The target was a MerR family transcriptional regulator from Staphylococcus, possibly one domain of it, and the binder was an 89-residue minibinder.

Target sequence: MKQQFNPKDIANITGVSTRTLHYYHEIGLLIPNQVYEQGYRSYNMENLIKLQHILFLRALELTLEEIKQYFESTINEKIKYSVHVMKLF

Starting design: DEDEMSEEEKRRKKRKIVARVLEETPEDEKEFENAFKKAEDKAKRKVDKIDDDDEEEEEEVKAEFMREASKLFNELQNKVLKIIRKVKQ

A model of the two together, with the target as the first chain:
């Protein structure tokens, strides 16, 4: 069964304020699993794991832009490694 | 004066630190996921044993689950923070 959490649930679990969760959604950093027509946000386990990653990157003093690039570069690093190896010849 | 690294050098250093932390955290994250799912399943089994019209007892089980979820998340975050301190030494 899929577990769904509202912003208050996430705030209780993680200590991150609902205001911060709304902000992360606005800037595209943490997008809830579902947003209902009335604007209610629903988070899941994958969102919770991603939020944990955001928090440790903030503890490393990364800016929000650097954190967005981290998530993008994880995908790009896999692609770049494959291409890089092929181009050594 | 030696602290005036280019923005590219600063970003590369941060990326190396992040990569090191990511190398050391996967087992802790897996433990968190497994424990979280186990707590979730336990809460569901307790709710299944409760009379459908006993909303107060159901709310108590949900509150217990939320406290356990918070404990598990905090434990993961503390483990990651210890790794961060070690890597930054």

Every structure and every outcome described here was computed: a structure prediction model's view of the interface, not a laboratory assay, decided whether a variant counted as better or worse.

The first variant carried two edits in helix 1 of the starting design, which served as the template: Ile17Glu and Glu29His. Judged against the template, its predicted hold on the target was much looser. In the template, the binder's Ile17 packed on the target's Leu60, while the binder's Glu29 hydrogen-bonded to the target's His53 and packed against it. The variant gave no pose reliable enough to show what replaced these contacts. A charged glutamate in place of a greasy isoleucine beside a leucine is a likely contributor, but the two edits were not separated. The template stayed as it was.

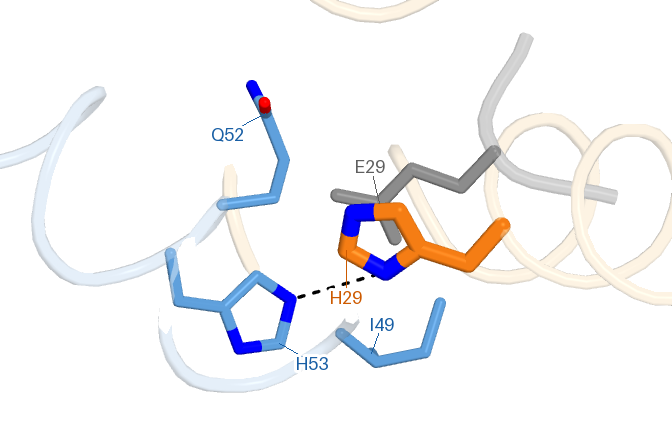
Close-up of Glu29His, with the old side chain in gray, the new one in orange and the target's Ile49, Gln52 and His53 in blue. These views use one predicted model apiece and draw its polar contacts as dashes; the text counts only contacts that most of the models share.

The next variant combined Arg11Glu and Lys37Arg in helix 1 with Gln77Leu in helix 2. When the three edits were modeled together, the complex with the target was strongly destabilized. The binder's Arg11 had hydrogen-bonded to the target's Gln69; Glu11 instead sat close to the target's Glu66, another negative charge. Arg37 made only slight contact with the target's Met45, on which Lys37 had packed. At position 77, light contact with the target's Thr14 and Leu55 became light contact with Gln52, Leu55 and Phe56. The binder's Lys62 and Phe65 both gained packing on the target's Met1. Repulsion between Glu11 and Glu66 probably contributed, though the edits came as a set. None was kept.

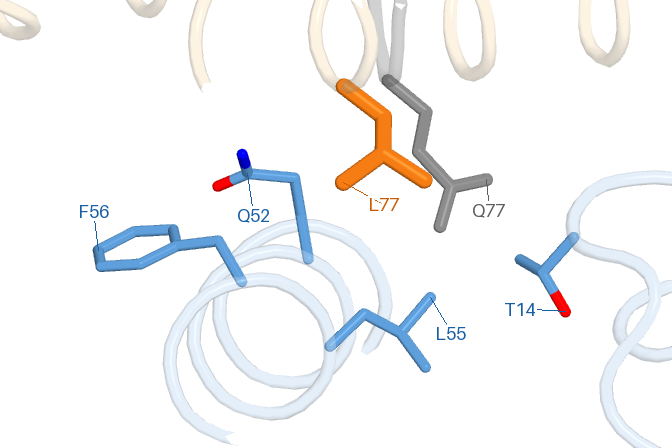
Close-up of Gln77Leu, with the target's Thr14, Gln52, Leu55 and Phe56.

Another variant of the same template carried Val18Leu in helix 1 and Phe73Tyr and Leu76Met in helix 2. Its predicted bond with the target was much weaker than the template's. The binder's Val18 had packed on the target's Leu57, Leu62 and Tyr70, and Leu76 on Gln52. Phe73 had the broadest contacts, with the target's Ile13, Thr14, Leu48, Gln52 and Leu55. The variant's pose was too uncertain to compare. The hydroxyl that tyrosine brings into Phe73's mostly greasy surroundings may have been costly, but the group of edits does not prove it. The template was unchanged.

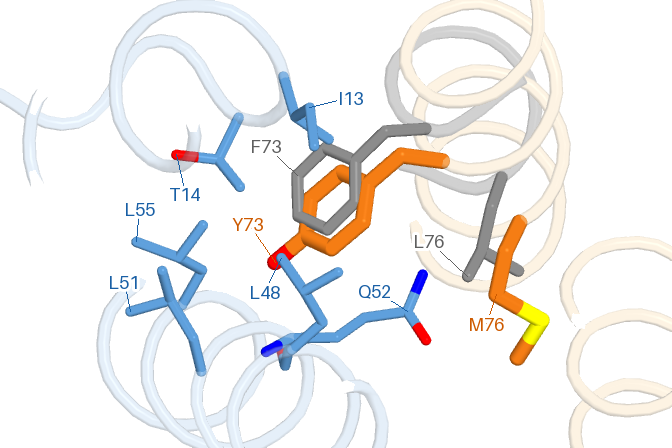
Close-up of Phe73Tyr and Leu76Met, with the target's Ile13, Thr14, Leu48, Leu51, Gln52 and Leu55.

Arg11Lys in helix 1 and Gln77Glu in helix 2 were then tried as a pair. With both edits in place, affinity for the target would probably decrease. Lys11 kept its positive charge but made no lasting contact with the target, so Arg11's hydrogen bond to Gln69 was gone. Glu77 likewise lost the light touches that Gln77 had made on the target's Thr14 and Leu55. Lost contact at both positions may account for the result, without showing which mattered more. Neither edit was carried forward.

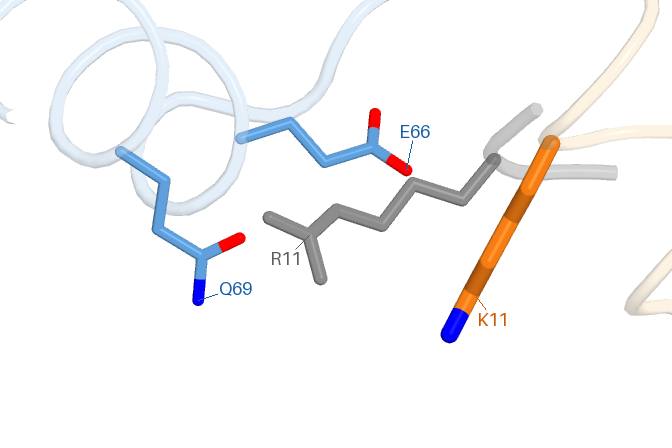
Close-up of Arg11Lys, with the target's Glu66 and Gln69.

Next came Val18Ser and Phe36Tyr in helix 1, with Lys88Tyr near the end of helix 2. The predicted binding call for this trio was greatly weakened relative to the template. In the template, Val18 packed on the target's Leu57, Leu62 and Tyr70, Phe36 on Phe5, Met45 and Leu48, and Lys88 on Leu60. No trustworthy pose emerged for the variant, so the new contacts are unknown. Placing a tyrosine hydroxyl among the hydrophobic neighbors of Phe36 is one plausible source of trouble, but not one the trio can isolate. The template stood.

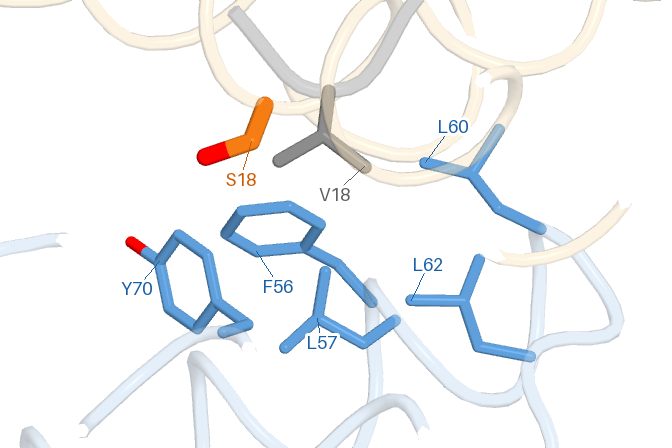
Close-up of Val18Ser, the variant laid onto the earlier design's pose, with the target's Phe56, Leu57, Leu60, Leu62 and Tyr70.

A single edit followed in helix 2, Phe65Tyr. Judged against the template, this variant's predicted hold on the target was looser. The binder's Phe65 packed on the target's Phe5. Tyr65 kept that aromatic contact and also packed on the target's Gln3, so the contacts alone do not explain the decline. The only chemical change was an added hydroxyl, which may have suited the site less well than a plain phenyl ring. Phe65 was retained.

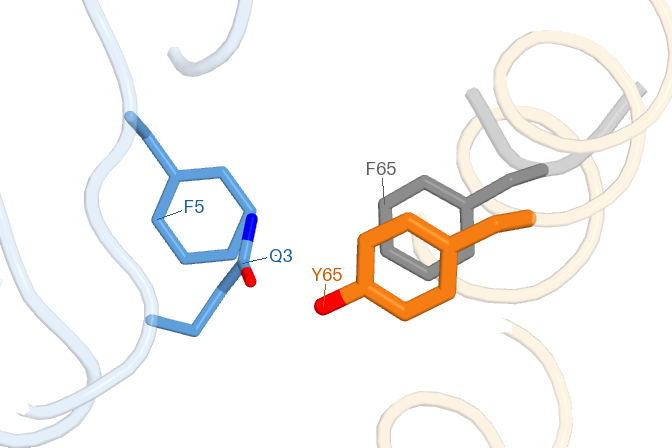
Close-up of Phe65Tyr, with the target's Gln3 and Phe5.

Phe36Val in helix 1 was paired with Leu76Tyr in helix 2. When this pair was modeled, the complex with the target was destabilized. Val36 still packed on the target's Met45 but lost Phe5 and Leu48, both of which Phe36 had reached. Tyr76 packed on the target's Gln52, just as Leu76 had. Elsewhere, the binder's Glu29 lost its packing on His53. Valine's smaller side chain probably left the site around Phe36 less well filled, though Leu76Tyr cannot be excluded as a cause. The template kept both original residues.

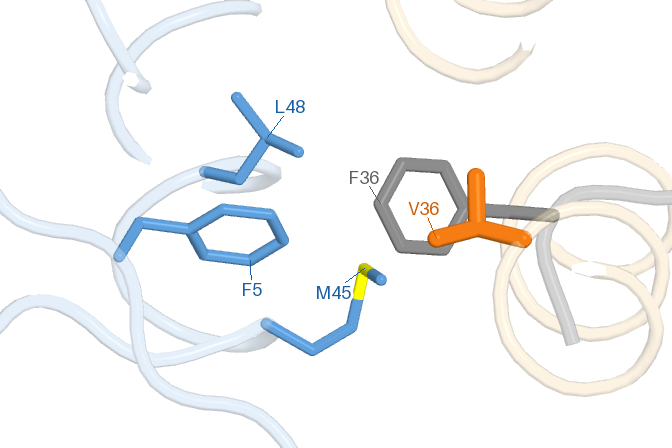
Close-up of Phe36Val, with the target's Phe5, Met45 and Leu48.

Arg15Phe changed one position in helix 1. The predicted bond with the target was stronger than the template's. Arg15 had no lasting contact with the target, whereas Phe15 packed on the target's Met86 and Phe89. The binder's Val18 also gained packing on Leu60, while Ile84 lost its packing on Phe56. The likely reason is that a large aromatic side chain found hydrophobic partners where the arginine had found none. Phe15 was carried forward, and the design containing it became the template.

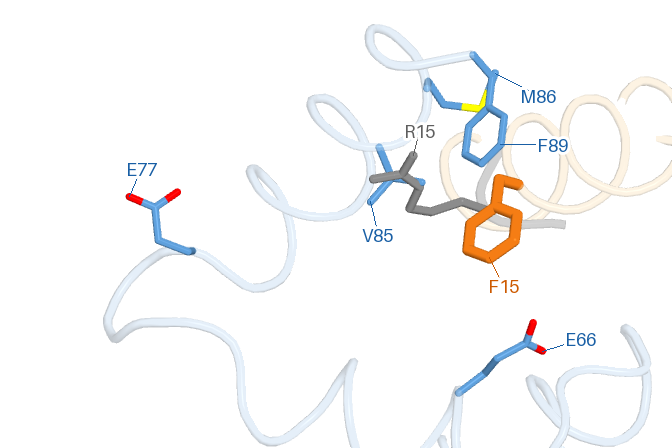
Close-up of Arg15Phe, with the target's Glu66, Glu77, Val85, Met86 and Phe89.

On this new template, Pro26Lys was tried in helix 1. With this edit, affinity for the target would probably stay put. Neither Pro26 nor Lys26 made lasting contact with the target, which fits the lack of effect: a charge placed away from the interface has little to act on. The binder's Val18 did gain packing on the target's Leu62, but without a predicted benefit. Proline remained at position 26.

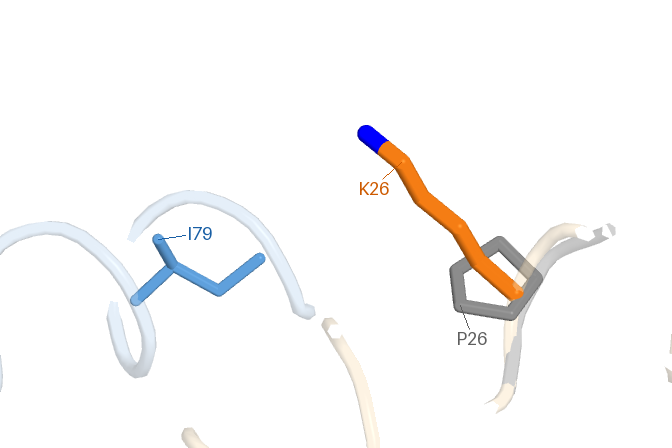
Close-up of Pro26Lys, with the target's Ile79.

Lys62Glu reversed a charge in helix 2. The predicted binding call was unchanged relative to the template. Lys62 had formed a salt bridge with the target's Asp9; Glu62 gave that up and only grazed the target's Lys2. The binder's Glu40 also lost its packing on Gln3 and its hydrogen bond to that residue's backbone. These losses would suggest a weaker complex, so the contacts do not explain the neutral result, although the opposite charge of nearby Lys2 may have offset part of the cost. Lysine was kept.

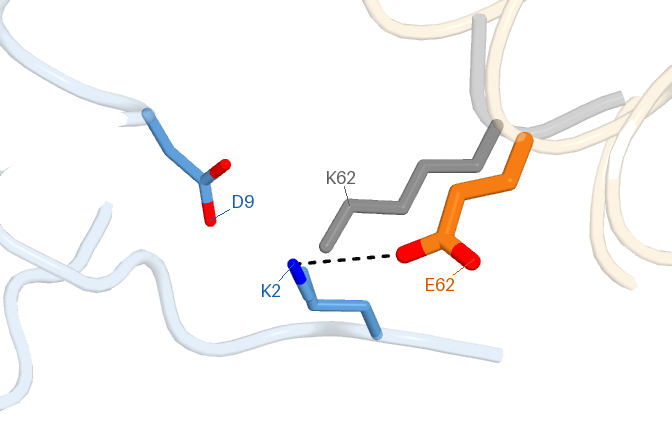
Close-up of Lys62Glu, with the target's Lys2 and Asp9.

Two helix 1 edits, Arg12Asn and Val18Ile, were combined next. Judged against the template, the variant's predicted hold on the target was neither firmer nor looser. Arg12 had no lasting contact, and Asn12 touched the target's Tyr81 only lightly. Val18 packed on Leu60, while Ile18 packed on Leu57, Leu62 and Tyr70. The binder's Ser70 gained packing on Ile13 and a hydrogen bond to its backbone, and Ile84 gained packing on Phe56. Against this, Phe15 lost Phe89 and Glu29 lost its packing on His53. Gains and losses may simply have balanced. Neither edit was adopted.

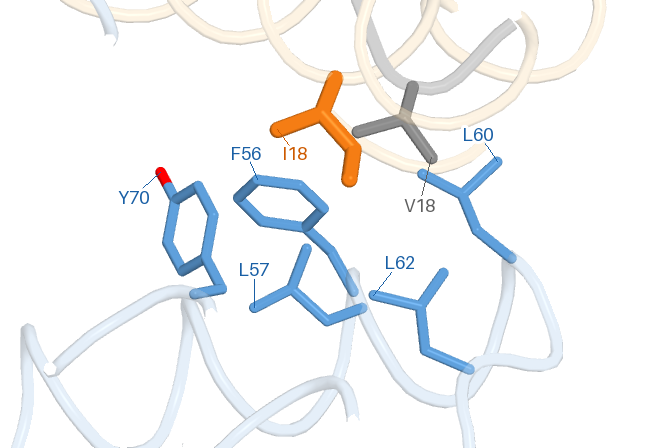
Close-up of Val18Ile, with the target's Phe56, Leu57, Leu60, Leu62 and Tyr70.

Glu33Lys and Lys37Asn, one helical turn apart in helix 1, formed the next variant. When they were modeled together, the complex with the target was stabilized. The direct contacts hardly moved: residue 33 packed on the target's Ile49 before and after, and residue 37 touched Met45 lightly in both cases. Ile84 gained packing on Phe56, while Phe15 lost Phe89 and Val18 lost Leu60. The contacts therefore explain little. A positive charge at position 33 may suit a stretch of target that includes Glu46, but this remains a guess. Both edits joined Phe15 in the new template.

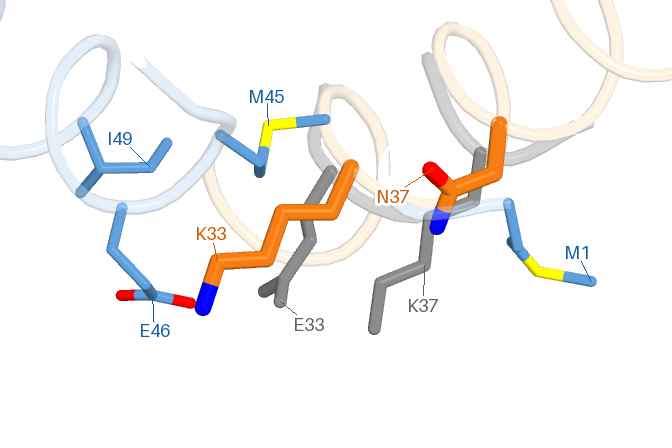
Close-up of Glu33Lys and Lys37Asn, with the target's Met1, Met45, Glu46 and Ile49.

Three helix 1 edits were then added to that template: Arg11Lys, Val18Gly and Leu22Glu. The variant's predicted bond with the target was stronger than the template's. Lys11 packed on the target's Glu66 and hydrogen-bonded to Gln69, where Arg11 had only brushed both. Gly18 gave up Val18's packing on Leu57 and Leu62, but its backbone hydrogen-bonded to Tyr70. Leu22 had packed on Phe56 and Tyr70; Glu22 kept both, added His53 and hydrogen-bonded to Tyr70. Ala19 gained a backbone hydrogen bond to Tyr70, Phe15 packed on Gln69, and Asn37 hydrogen-bonded to Gln3, while Lys14 lost its salt bridge with Glu66. The new polar contacts probably outweighed the lost packing, but credit cannot be divided among the edits. All three were carried forward.

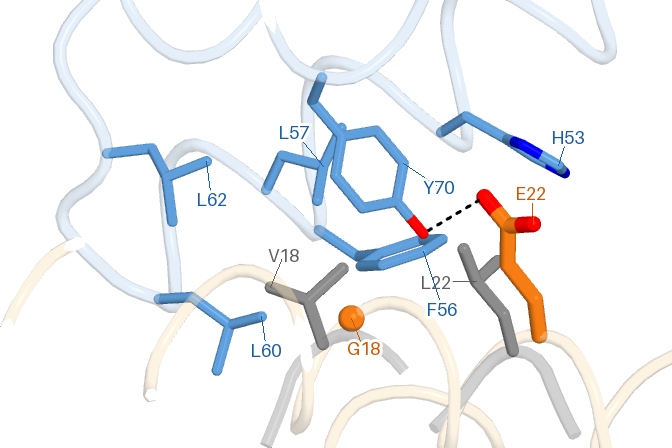
Close-up of Leu22Glu and Val18Gly, with the target's His53, Phe56, Leu57, Leu60, Leu62 and Tyr70.

The updated template next received Lys14Gln and Glu22His in helix 1 and Phe73Val in helix 2. With all three, affinity for the target would probably decrease sharply. Lys14 had packed on the target's Glu61 and Leu62 and hydrogen-bonded to Glu61's backbone. Glu22 had made the contacts just described, and Phe73 had packed on Ile13, Thr14, Leu48, Gln52 and Leu55. The variant's pose was too unreliable to show what remained. Valine is much smaller than phenylalanine and may have left Phe73's site poorly filled, though the other edits could also have contributed. The template was untouched.

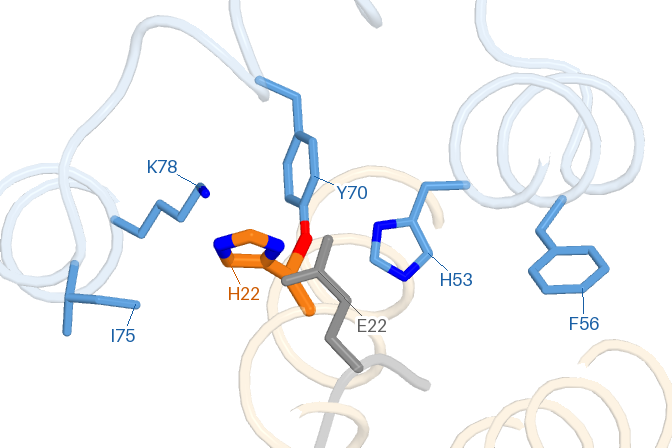
Close-up of Glu22His, with the target's His53, Phe56, Tyr70, Ile75 and Lys78.

Lys33Arg exchanged one positive side chain for another in helix 1. The predicted binding call was unchanged relative to the template. Lys33 packed on the target's Met45 and Ile49. Arg33 kept Met45, lost Ile49 and formed a salt bridge with Glu46, while the binder's Phe32 lost its packing on Leu48. The retained positive charge, with one gain set against modest losses, is consistent with a neutral result. Lysine stayed.

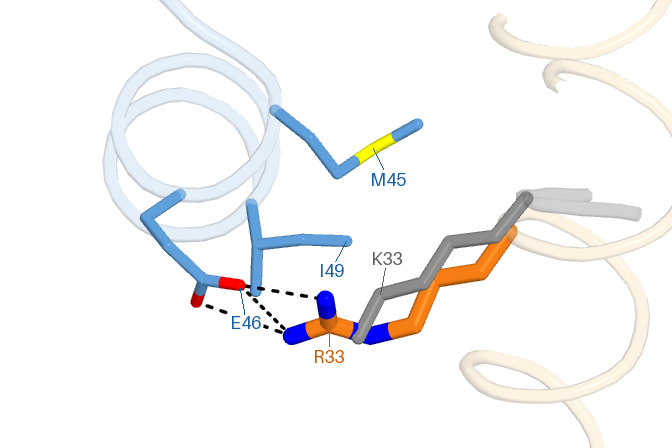
Close-up of Lys33Arg, with the target's Met45, Glu46 and Ile49.

A further variant joined Phe15Arg and Ala19Lys in helix 1 to Met66Val in helix 2. Judged against the template, its predicted hold on the target was much looser. Phe15 had packed on the target's Leu62, Glu66, Gln69 and Tyr70; Arg15 kept only Tyr70. Lys19 preserved the backbone hydrogen bond to Tyr70 and added a salt bridge with Glu77. Val66 packed on Asn12 instead of Asp9 and Ile13. Glu40 gained a hydrogen bond to Gln3's backbone, but Lys11 lost its hydrogen bond to Gln69, Phe32 lost Leu48 and Phe36 lost Ile13. The new salt bridge evidently did not make up for the lost packing, whichever edit was most to blame. None was kept.

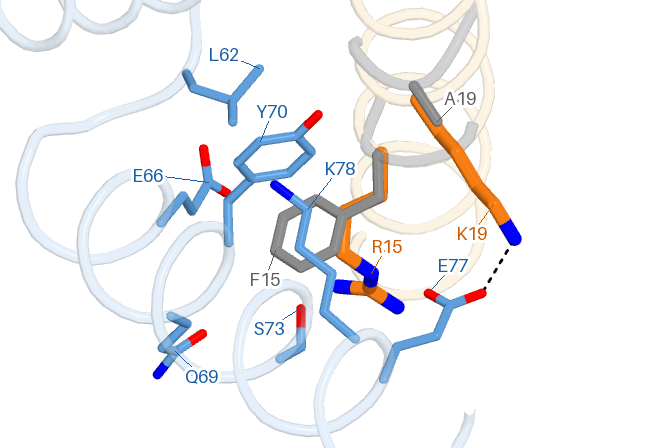
Close-up of Phe15Arg and Ala19Lys, with the target's Leu62, Glu66, Gln69, Tyr70, Ser73, Glu77 and Lys78.

Phe15Arg was also modeled alone. On its own, this edit strongly destabilized the predicted complex with the target. Arg15 touched Tyr70 only lightly, in place of Phe15's packing on four target residues. Lys11 again lost its hydrogen bond to Gln69, Ala19 lost its backbone hydrogen bond to Tyr70, and Phe32 lost Leu48. Here the decline belongs to position 15 alone, probably because arginine could not replace the packing of the aromatic ring. Phe15 was retained.

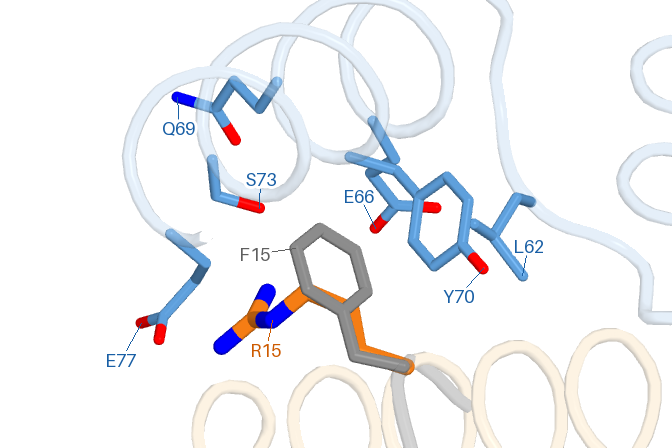
Close-up of Phe15Arg, with the target's Leu62, Glu66, Gln69, Tyr70, Ser73 and Glu77.

Gln77Glu, in helix 2, was tested by itself on the same template. The predicted bond with the target was much weaker than the template's. Gln77 had hydrogen-bonded to the target's Gln52 and packed on Leu55. No dependable pose was obtained for Glu77, so the fate of those contacts is unknown. The edit replaced a neutral amide with a negative charge of similar size, and that charge was probably unwelcome beside Leu55. Glutamine remained.

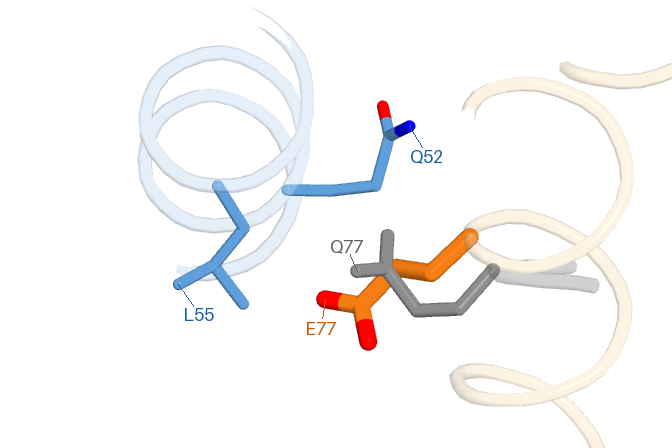
Close-up of Gln77Glu, the variant laid onto the earlier design's pose, with the target's Gln52 and Leu55.

The overall best design was therefore the template that already held Arg11Lys, Arg15Phe, Val18Gly, Leu22Glu, Glu33Lys and Lys37Asn. It was predicted to bind far better than the starting design.

Final design: DEDEMSEEEKKRKKFKIGARVEEETPEDEKEFKNAFNKAEDKAKRKVDKIDDDDEEEEEEVKAEFMREASKLFNELQNKVLKIIRKVKQ

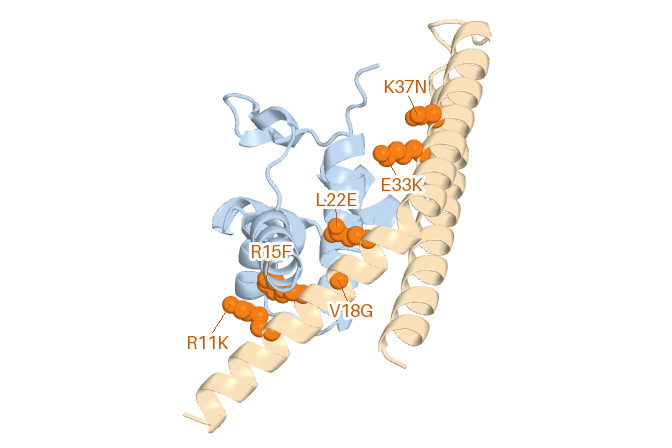
The whole final complex, with the target in pale blue, the binder in pale orange and the side chains that differ from the starting design as orange spheres.

What the predictions favor for this target is a two-helix binder with a greasy, largely aromatic core and selected polar contacts around it. Position 15 has the clearest support: phenylalanine improved on arginine, and the reverse edit alone was strongly unfavorable. Phe65 is best left as it is, since even tyrosine cost something there. Phe36 and Phe73 also appear to need a full, nonpolar aromatic ring, because every variant that put tyrosine or valine at either position lost ground, though always alongside other edits. Ile17, against the target's Leu60, is probably best kept hydrophobic, with the same caution.

Position 77 favors a neutral glutamine that can meet the target's Gln52 and Leu55; glutamate there was strongly unfavorable by itself. Near the target's Glu66 and Gln69, position 11 seems to want a positive side chain and not glutamate, although lysine appeared in both a weaker and a stronger combination. At position 33, lysine and arginine looked equivalent. Gly18 and Glu22 fit the final interface around the target's Tyr70, but they arrived together with Lys11, so their separate worth is unknown. Positions 26 and 62 tolerated the changes tried. The main things to avoid are removing aromatic packing, adding polar groups to greasy contacts, and placing negative charge beside the target's own.